Designing a minibinder against an Actinomadura DUF3558 protein

A loop leucine, sitting beside an aspartate, offers a distinctive nonpolar foothold on the target, a DUF3558 domain-containing protein from Actinomadura. All structures and outcomes here are computed predictions, and none comes from an assay.

Target sequence: MDERDGARRAELGRSSRAALPSALALSLLLVTGCSGEKGPDHYTPPMFDTGARLPDPCRVVGGKTLGRLVGPSTMVREKNGKEDAECRWESSDPSPNGEQPSGLLQVAAFTQAKQVKSAELYGDAKIAYKAAQREKTCTPLRTSADEACWQYDDLGLHLAIRKGYTTITVHYGAAHSPALGEHKREQTATELAAEVLTNLSA

Starting binder, 82 residues: MKLKKEDYKDNPDKLKKIADKIIKAYNDGDDTGDDVDDDDELLDILELLVKQMKKKGKDPSEYGDAVNLITRLEIKQAVKDN

Co-folded model of the target and the binder:
Amino acid sequence: MDERDGARRAELGRSSRAALPSALALSLLLVTGCSGEKGPDHYTPPMFDTGARLPDPCRVVGGKTLGRLVGPSTMVREKNGKEDAECRWESSDPSPNGEQPSGLLQVAAFTQAKQVKSAELYGDAKIAYKAAQREKTCTPLRTSADEACWQYDDLGLHLAIRKGYTTITVHYGAAHSPALGEHKREQTATELAAEVLTNLSA
Amino acid sequence: MKLKKEDYKDNPDKLKKIADKIIKAYNDGDDTGDDVDDDDELLDILELLVKQMKKKGKDPSEYGDAVNLITRLEIKQAVKDN
């Protein structure tokens, strides 16, 4: 029953292997260097640059929200790639044993740079959104995003948000303070999602 | 440098040092021999770390970074497989 252990095997015999959406573009039409045409042979389907910009994950959650969730914190900016980035804030207050920070907020962003013309629109961003759910039940969240959902587990609150070509994940873990009460979990997810979506529009 | 599971499977302190080093390299964007080619091995290492720390009753804050990196690698692989 431990879905986290089984679902994340390196074999990728899981949902990522069930990435049947990728087979749609592969199984139908491959067009060598051609654009927009039906090519039954060995061609690679044409694609276009989406023009979507990778947002700065360090800037989609404001300082007031950071202070409320993690208190005084140290920001660690991550620079990971052209299509993805991550930012993390670790509470300056140590855990009771002094070895680890007592709280964490982490934001990761993925932005689809290219779209295969024959494939489902936003396909890679949708795949990222589904993978961000970690093969677990993710409770839908009503927002201005195209899709959003939240989960809560022993690591805290996990939020996935997709708007167009961009998928954002947020992880909030208050490891040593009283966990978010059940009624505050959805409230916190909603507030985080709204703030992220507002800052993505800026 | 090729990591083998037998080098760390039964040594949780060594496993944590290896995982922390890998997480830092990945987060810093270092091209450590293009370890992206070994995403399956990296996932195995991180998943083993999380499993062992949970088994020992460690505080979730001690392995949350590993879970977050697992999630990012799964997203990367899911997108790449399409």

That leucine is the target's Leu155, and the binder initially meets it with Pro60, Tyr63 and Val67 of helix 3. Every edit is to the binder, and each mutant is compared with the baseline, the best design so far.

1. Problem: Asp40 in helix 2 grazes target Leu12, and Ala78 in helix 3 grazes target Ile127 and Ala131. Do D40T and A78I leave binding unchanged? Solution: No, predicted binding drops sharply, and no reliable pose emerges. Isoleucine may crowd the target helix, though neither edit is tested alone.

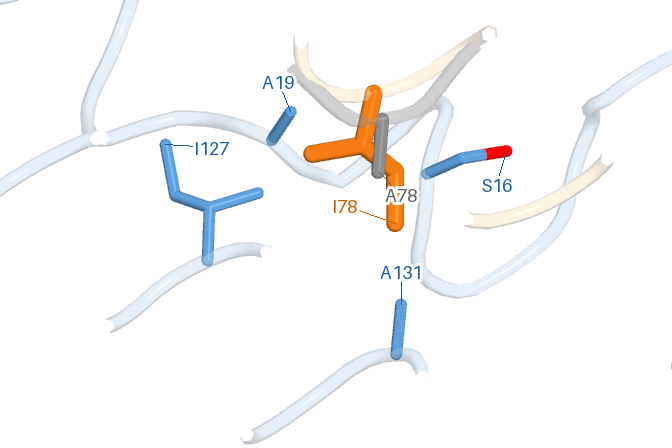
A78I overlaid on the earlier pose, with the old side chain gray, the new one orange and target residues, including Ile127 and Ala131, blue. Only one of the repeated predictions is pictured each time, with dashes for its possible hydrogen bonds; the discussion ignores those that don't recur across predictions.

2. Problem: In helix 3, Ser61 skims target Gln100, Pro101, Ala175 and His176, Ile75 rests on target Ala128, Ala131 and Ala132, and Gln77 has no lasting partner. With S61L, I75L and Q77V, is binding tightened or loosened? Solution: Greatly loosened, by the look of the prediction. No dependable pose remains to show which edit is responsible.

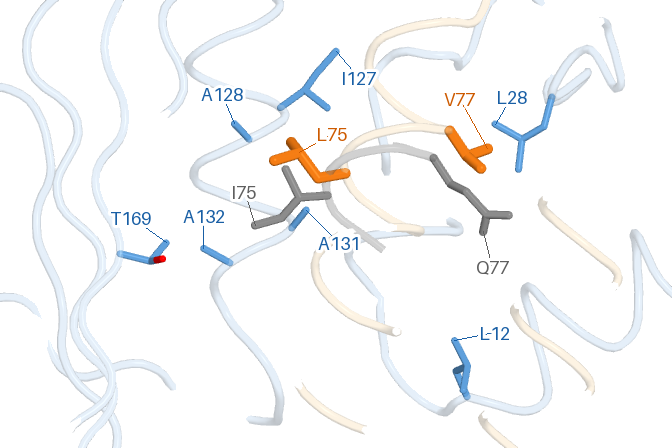
I75L and Q77V, with target Ala128, Ala131 and Ala132.

3. Problem: Asp44 in helix 2 lacks a steady target contact, while Ala78 brushes target Ile127 and Ala131. Is the D44N, A78F mutant predicted to be the better binder? Solution: No, predicted far worse, with its placement uncertain. Both enlargements of Ala78 accompany large losses, suggesting limited room there.

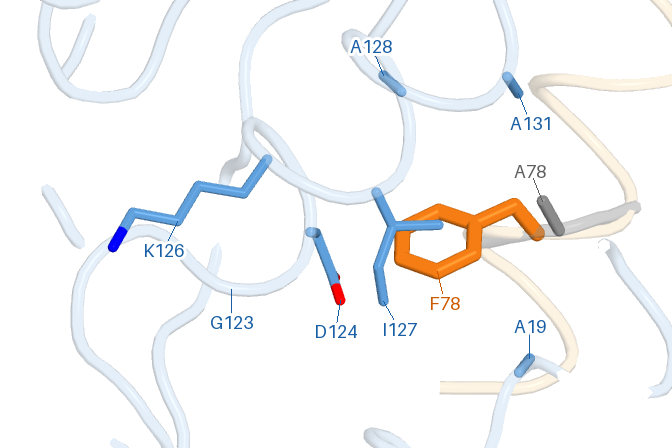
A78F overlaid on the earlier pose, near target Asp124, Ile127 and Ala131.

4. Problem: Loop residue Thr32 has no regular target partner, loop residue Asp59 hydrogen-bonds to target His176, and Ser61 skims the target around Pro101 and Ala175. If we make T32V, D59S and S61T, do we lose affinity? Solution: No, predicted affinity rises, and all three edits enter the baseline. In a shifted pose, Ser59 touches target Ala175, while Thr61 hydrogen-bonds to the backbone of target Pro101 and nestles against Pro101, Gly103, Ala174 and Ala175. Threonine's combination of hydroxyl and methyl plausibly helps, though its share is not isolated.

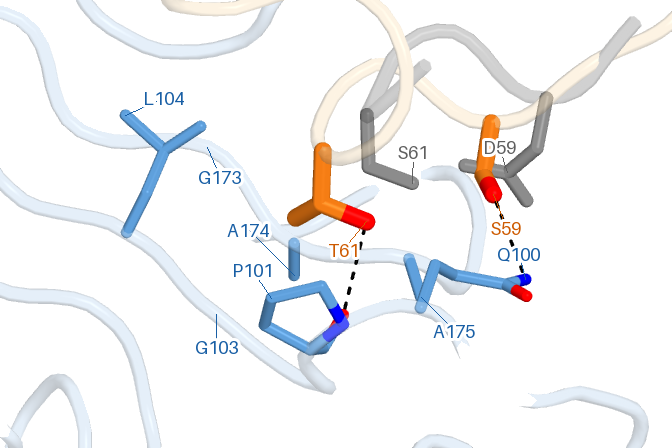
S61T and D59S, with target Pro101, Gly103, Ala174 and Ala175.

5. Problem: Pro60 leans on target Leu155, and Ile75 covers the three target alanines. Do P60M and I75H leave binding unchanged? Solution: No, computed binding falls steeply, leaving no trustworthy pose. Polar histidine may suit the alanines poorly, or helix 3 may need proline's rigidity at its start.

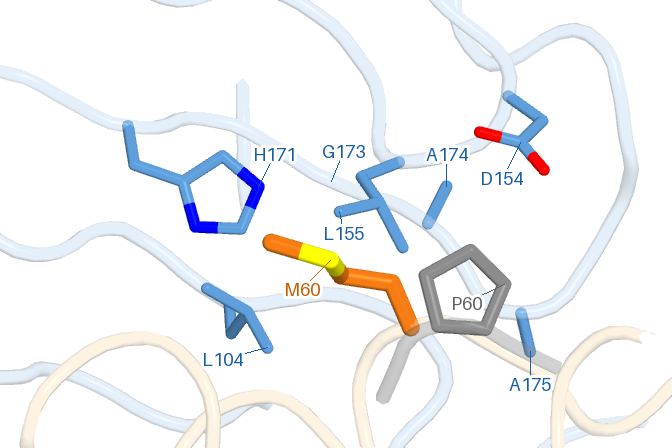
P60M overlaid on the earlier pose, near target Asp154 and Leu155.

6. Problem: In helix 3, Glu62 touches target Gln100, while Asn68 touches target Gln106 and hydrogen-bonds to His171. With E62G and N68V, is binding tightened or loosened? Solution: Much loosened in the prediction, with no convincing placement. Valine's side chain cannot hydrogen-bond, and glycine may destabilize the helix.

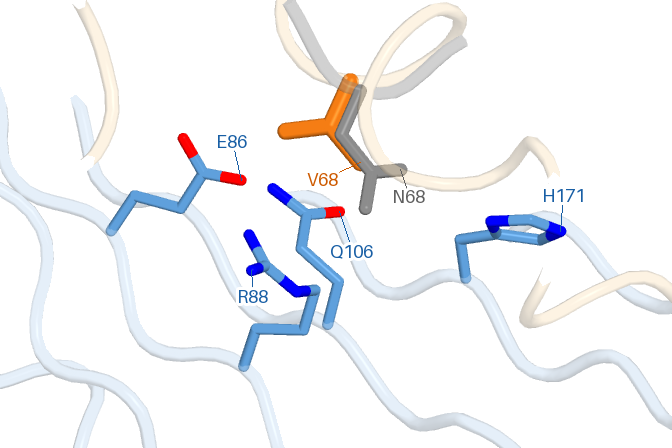
N68V overlaid on the earlier pose, near target Gln106 and His171.

7. Problem: Neither Asp39 in helix 2 nor Gln77 steadily contacts the target. Is the D39L, Q77K mutant predicted to be the better binder? Solution: Yes, predicted better, and both edits are kept. Neither new residue gains a partner, but the pose moves, and binder Tyr26 now lies against target Arg77 and hydrogen-bonds to Gln106. The benefit seems indirect.

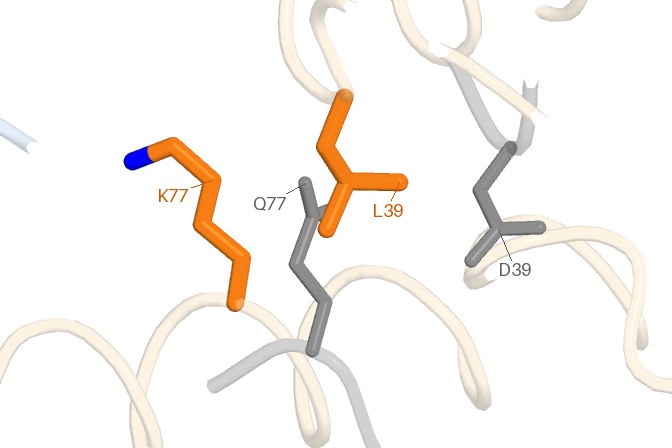
Q77K and D39L, with no target residue close enough to draw.

8. Problem: Tyr26 in helix 1 touches target Arg77 and hydrogen-bonds to Glu86 and Gln106, while Asn68 hydrogen-bonds to target Gln106 and His171. If we make Y26D and N68F, do we lose affinity? Solution: Yes, predicted affinity falls. Asp26 forms salt bridges with target Arg77 and Lys79, and Phe68 presses on target Arg88, Leu104, Gln106 and His171. Binder Arg72 leaves target Ala108 and approaches the like-charged Arg77 and Lys79. Repulsion and lost hydrogen bonds may outweigh the gains.

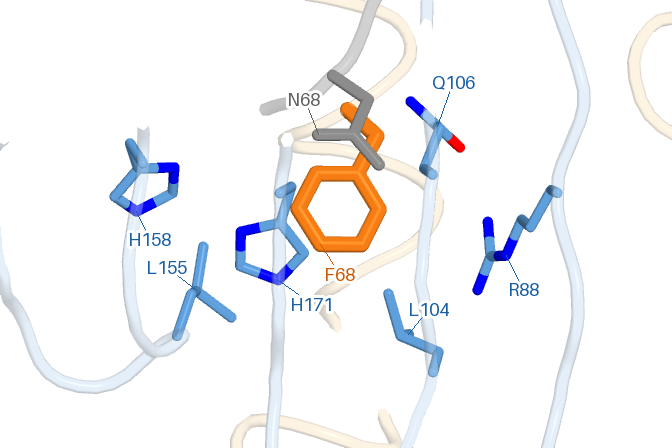
N68F, with target Arg88, Leu104, Gln106 and His171.

9. Problem: Loop residue Asp35 and helix 2's Asp40 have no persistent target contacts. Do D35I and D40Y leave binding unchanged? Solution: No, modelled binding goes far down. Neither replacement engages the target, but the pose shifts: binder Tyr26 loses target Arg77 and Glu86, while binder Asp65 meets target Arg88. The aspartates might support the binder's own shape.

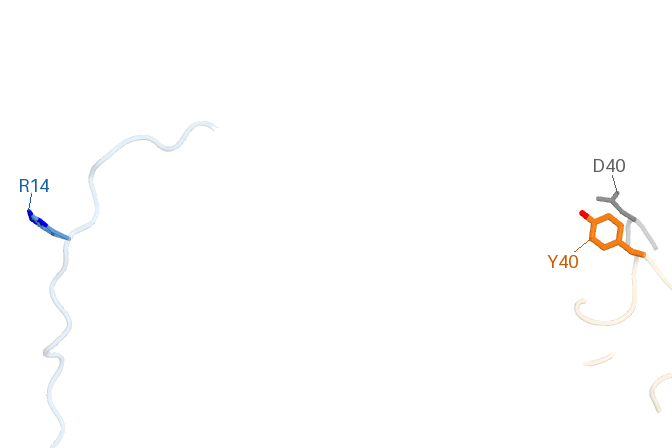
D40Y, with target Arg14.

10. Problem: Ile18 in helix 1 and Leu42 in helix 2 also lack steady target contacts. With I18V and L42I, is binding tightened or loosened? Solution: Tightened, according to the prediction, and both join the baseline. They stay off the interface as the pose shifts. Binder Tyr26 again loses target Arg77 and Glu86, so that loss alone cannot explain the previous result. Altered internal packing may account for this gain.

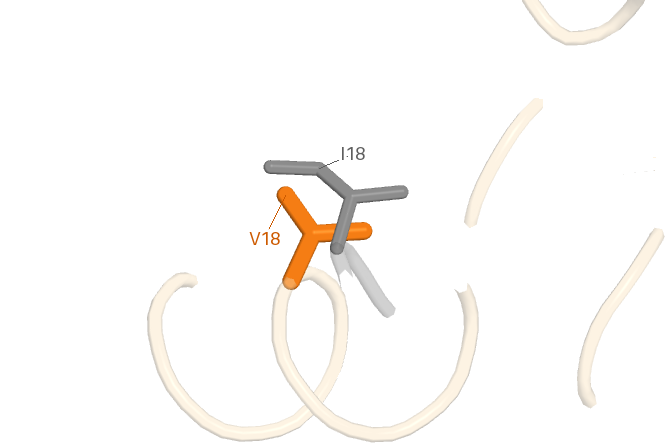
I18V, with no target residue within drawing range.

11. Problem: Asp7 in a loop and Asp28 in helix 1 have no regular target partners. Is the D7Y, D28K mutant predicted to be the better binder? Solution: No, predicted comparable, so the baseline stands. The replacements find no partners either.

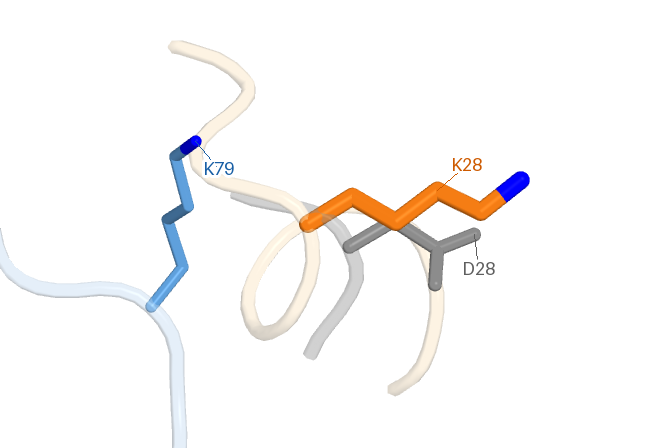
D28K, with target Lys79.

12. Problem: Loop residue Asp34 is similarly unengaged. If we make D7Y, D28K and D34L, do we lose affinity? Solution: No, predicted affinity is roughly kept, and the baseline stays. None of the three makes a lasting target contact, and adding D34L appears neutral.

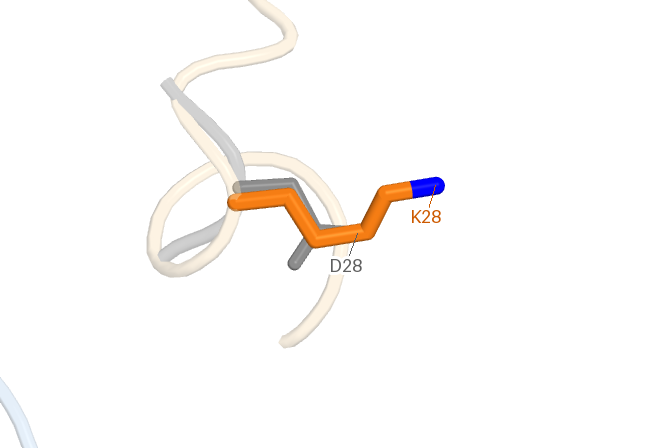
D28K, with no target residue near enough to show.

13. Problem: Ser59 touches target Ala175, and Asn68 hydrogen-bonds to target Gln106 and His171. Do S59T and N68F leave binding unchanged? Solution: No, predicted binding goes down. Thr59 loses its contact, and Phe68 meets target Leu104, Gln106 and His171 without hydrogen bonds. Binder Thr61 loses target Ala174, although binder Tyr26 regains its bond to target Glu86. Two setbacks now implicate phenylalanine, without isolating it.

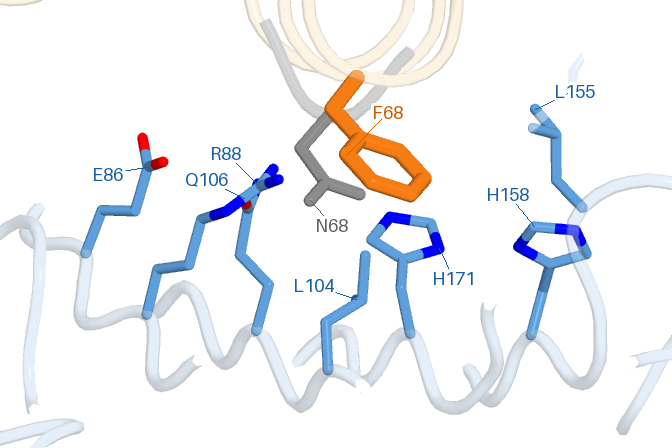
N68F, with target Leu104, Gln106 and His171.

14. Problem: Lys51 in helix 2, like Asp7 and Asp28, has no stable target contact. With D7Y, D28K and K51E, is binding tightened or loosened? Solution: Loosened, as modelled. The first two edits were neutral together, which points to K51E. No new contacts explain this, so the charge reversal may act at a distance or within the binder.

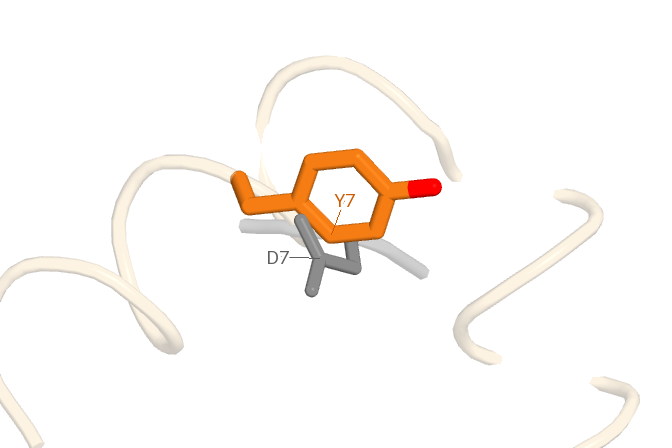
D7Y, with no target residue close enough to draw.

15. Problem: Thr61 bonds to the backbone of target Pro101 and also touches Gly103, Leu104, Ala174 and Ala175, while Asn68 bonds to target Gln106 and His171. Is the T61R, N68Y mutant predicted to be the better binder? Solution: No, predicted comparable, and neither edit is kept. Arg61 retains the backbone bond and touches target Glu99 and Ala175, while Tyr68 rests on target Leu104, Leu155 and His171. As the pose shifts, binder Tyr26 regains contacts, but binder Lys54 and Ser59 lose theirs. Gains and losses perhaps cancel.

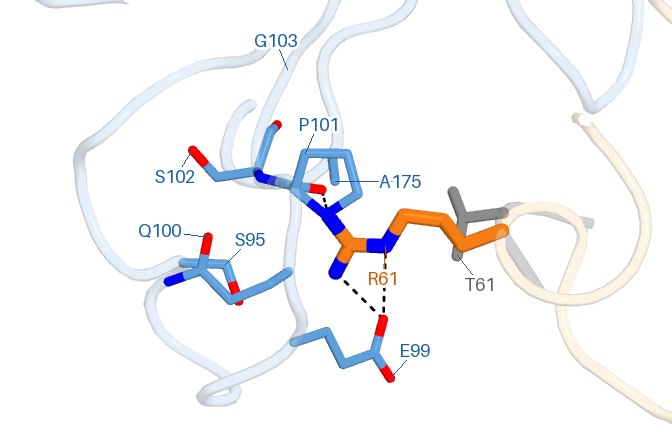
T61R near target Glu99, Pro101 and Ala175, with the old binder overlaid on the new pose.

16. Problem: Asn27 in helix 1 grazes target Lys79, and Val79 in helix 3 sits against target Phe110 and Asp124. If we make N27R and V79Y, do we lose affinity? Solution: Yes, predicted affinity falls greatly. Arg27 pairs with target Glu78 but nears the positive Arg88, and Tyr79 trades target Phe110 for Ile127. Binder Glu47, Arg72 and Ile75 each lose a contact, suggesting that bulk or repulsion unsettles the wider interface.

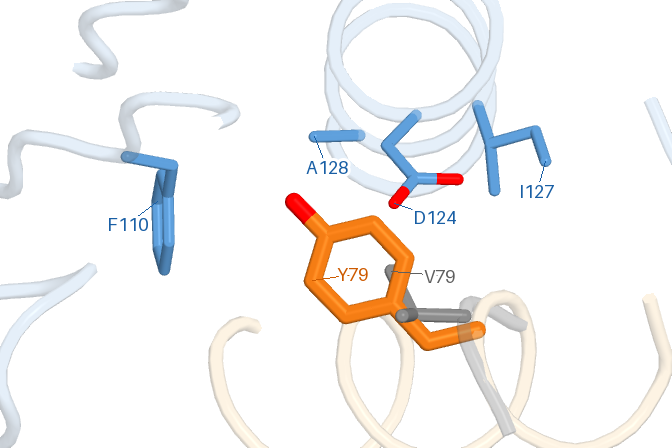
V79Y near target Phe110, Asp124 and Ile127, with the old binder overlaid on the new pose.

The best design is mutant 10, predicted to bind far better than the start. It carries I18V, T32V, D39L, L42I, D59S, S61T and Q77K.

Final sequence: MKLKKEDYKDNPDKLKKVADKIIKAYNDGDDVGDDVDDLDEILDILELLVKQMKKKGKSPTEYGDAVNLITRLEIKKAVKDN

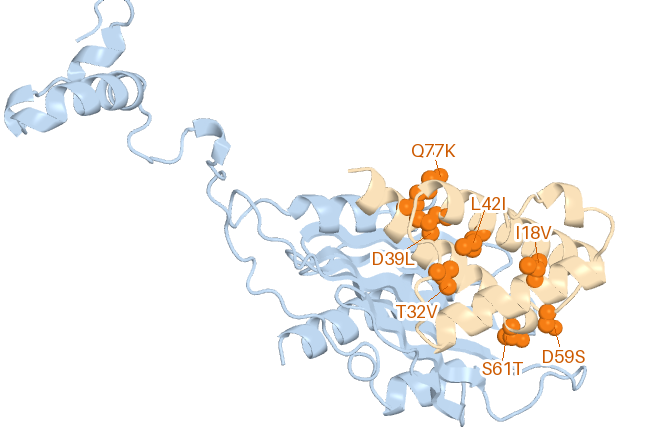
The final complex, with the target pale blue, the binder pale orange and side chains that differ from the start as orange spheres.

The predictions favor an interface carried by helix 3, with nonpolar surfaces matched closely: binder Pro60, Tyr63 and Val67 around target Leu155, binder Ile75 on the target's alanine patch, and binder Val79 against target Phe110. They favor threonine at binder position 61, bonding to the backbone of target Pro101, and asparagine at 68, bonding to target Gln106 and His171, although arginine and tyrosine together do comparably. The favored design also has salt bridges from binder Glu47 to target Arg134, binder Lys54 to target Asp154, and binder Arg72 to target Asp84 and Glu86.

On evidence mostly from combined edits, the predictions disfavor bulk at binder positions 78 and 79, valine or phenylalanine at 68, glutamate at 51, and replacement of Ile75 or Asp40. Positions away from the interface deserve attention too, since edits there can move predicted binding either way.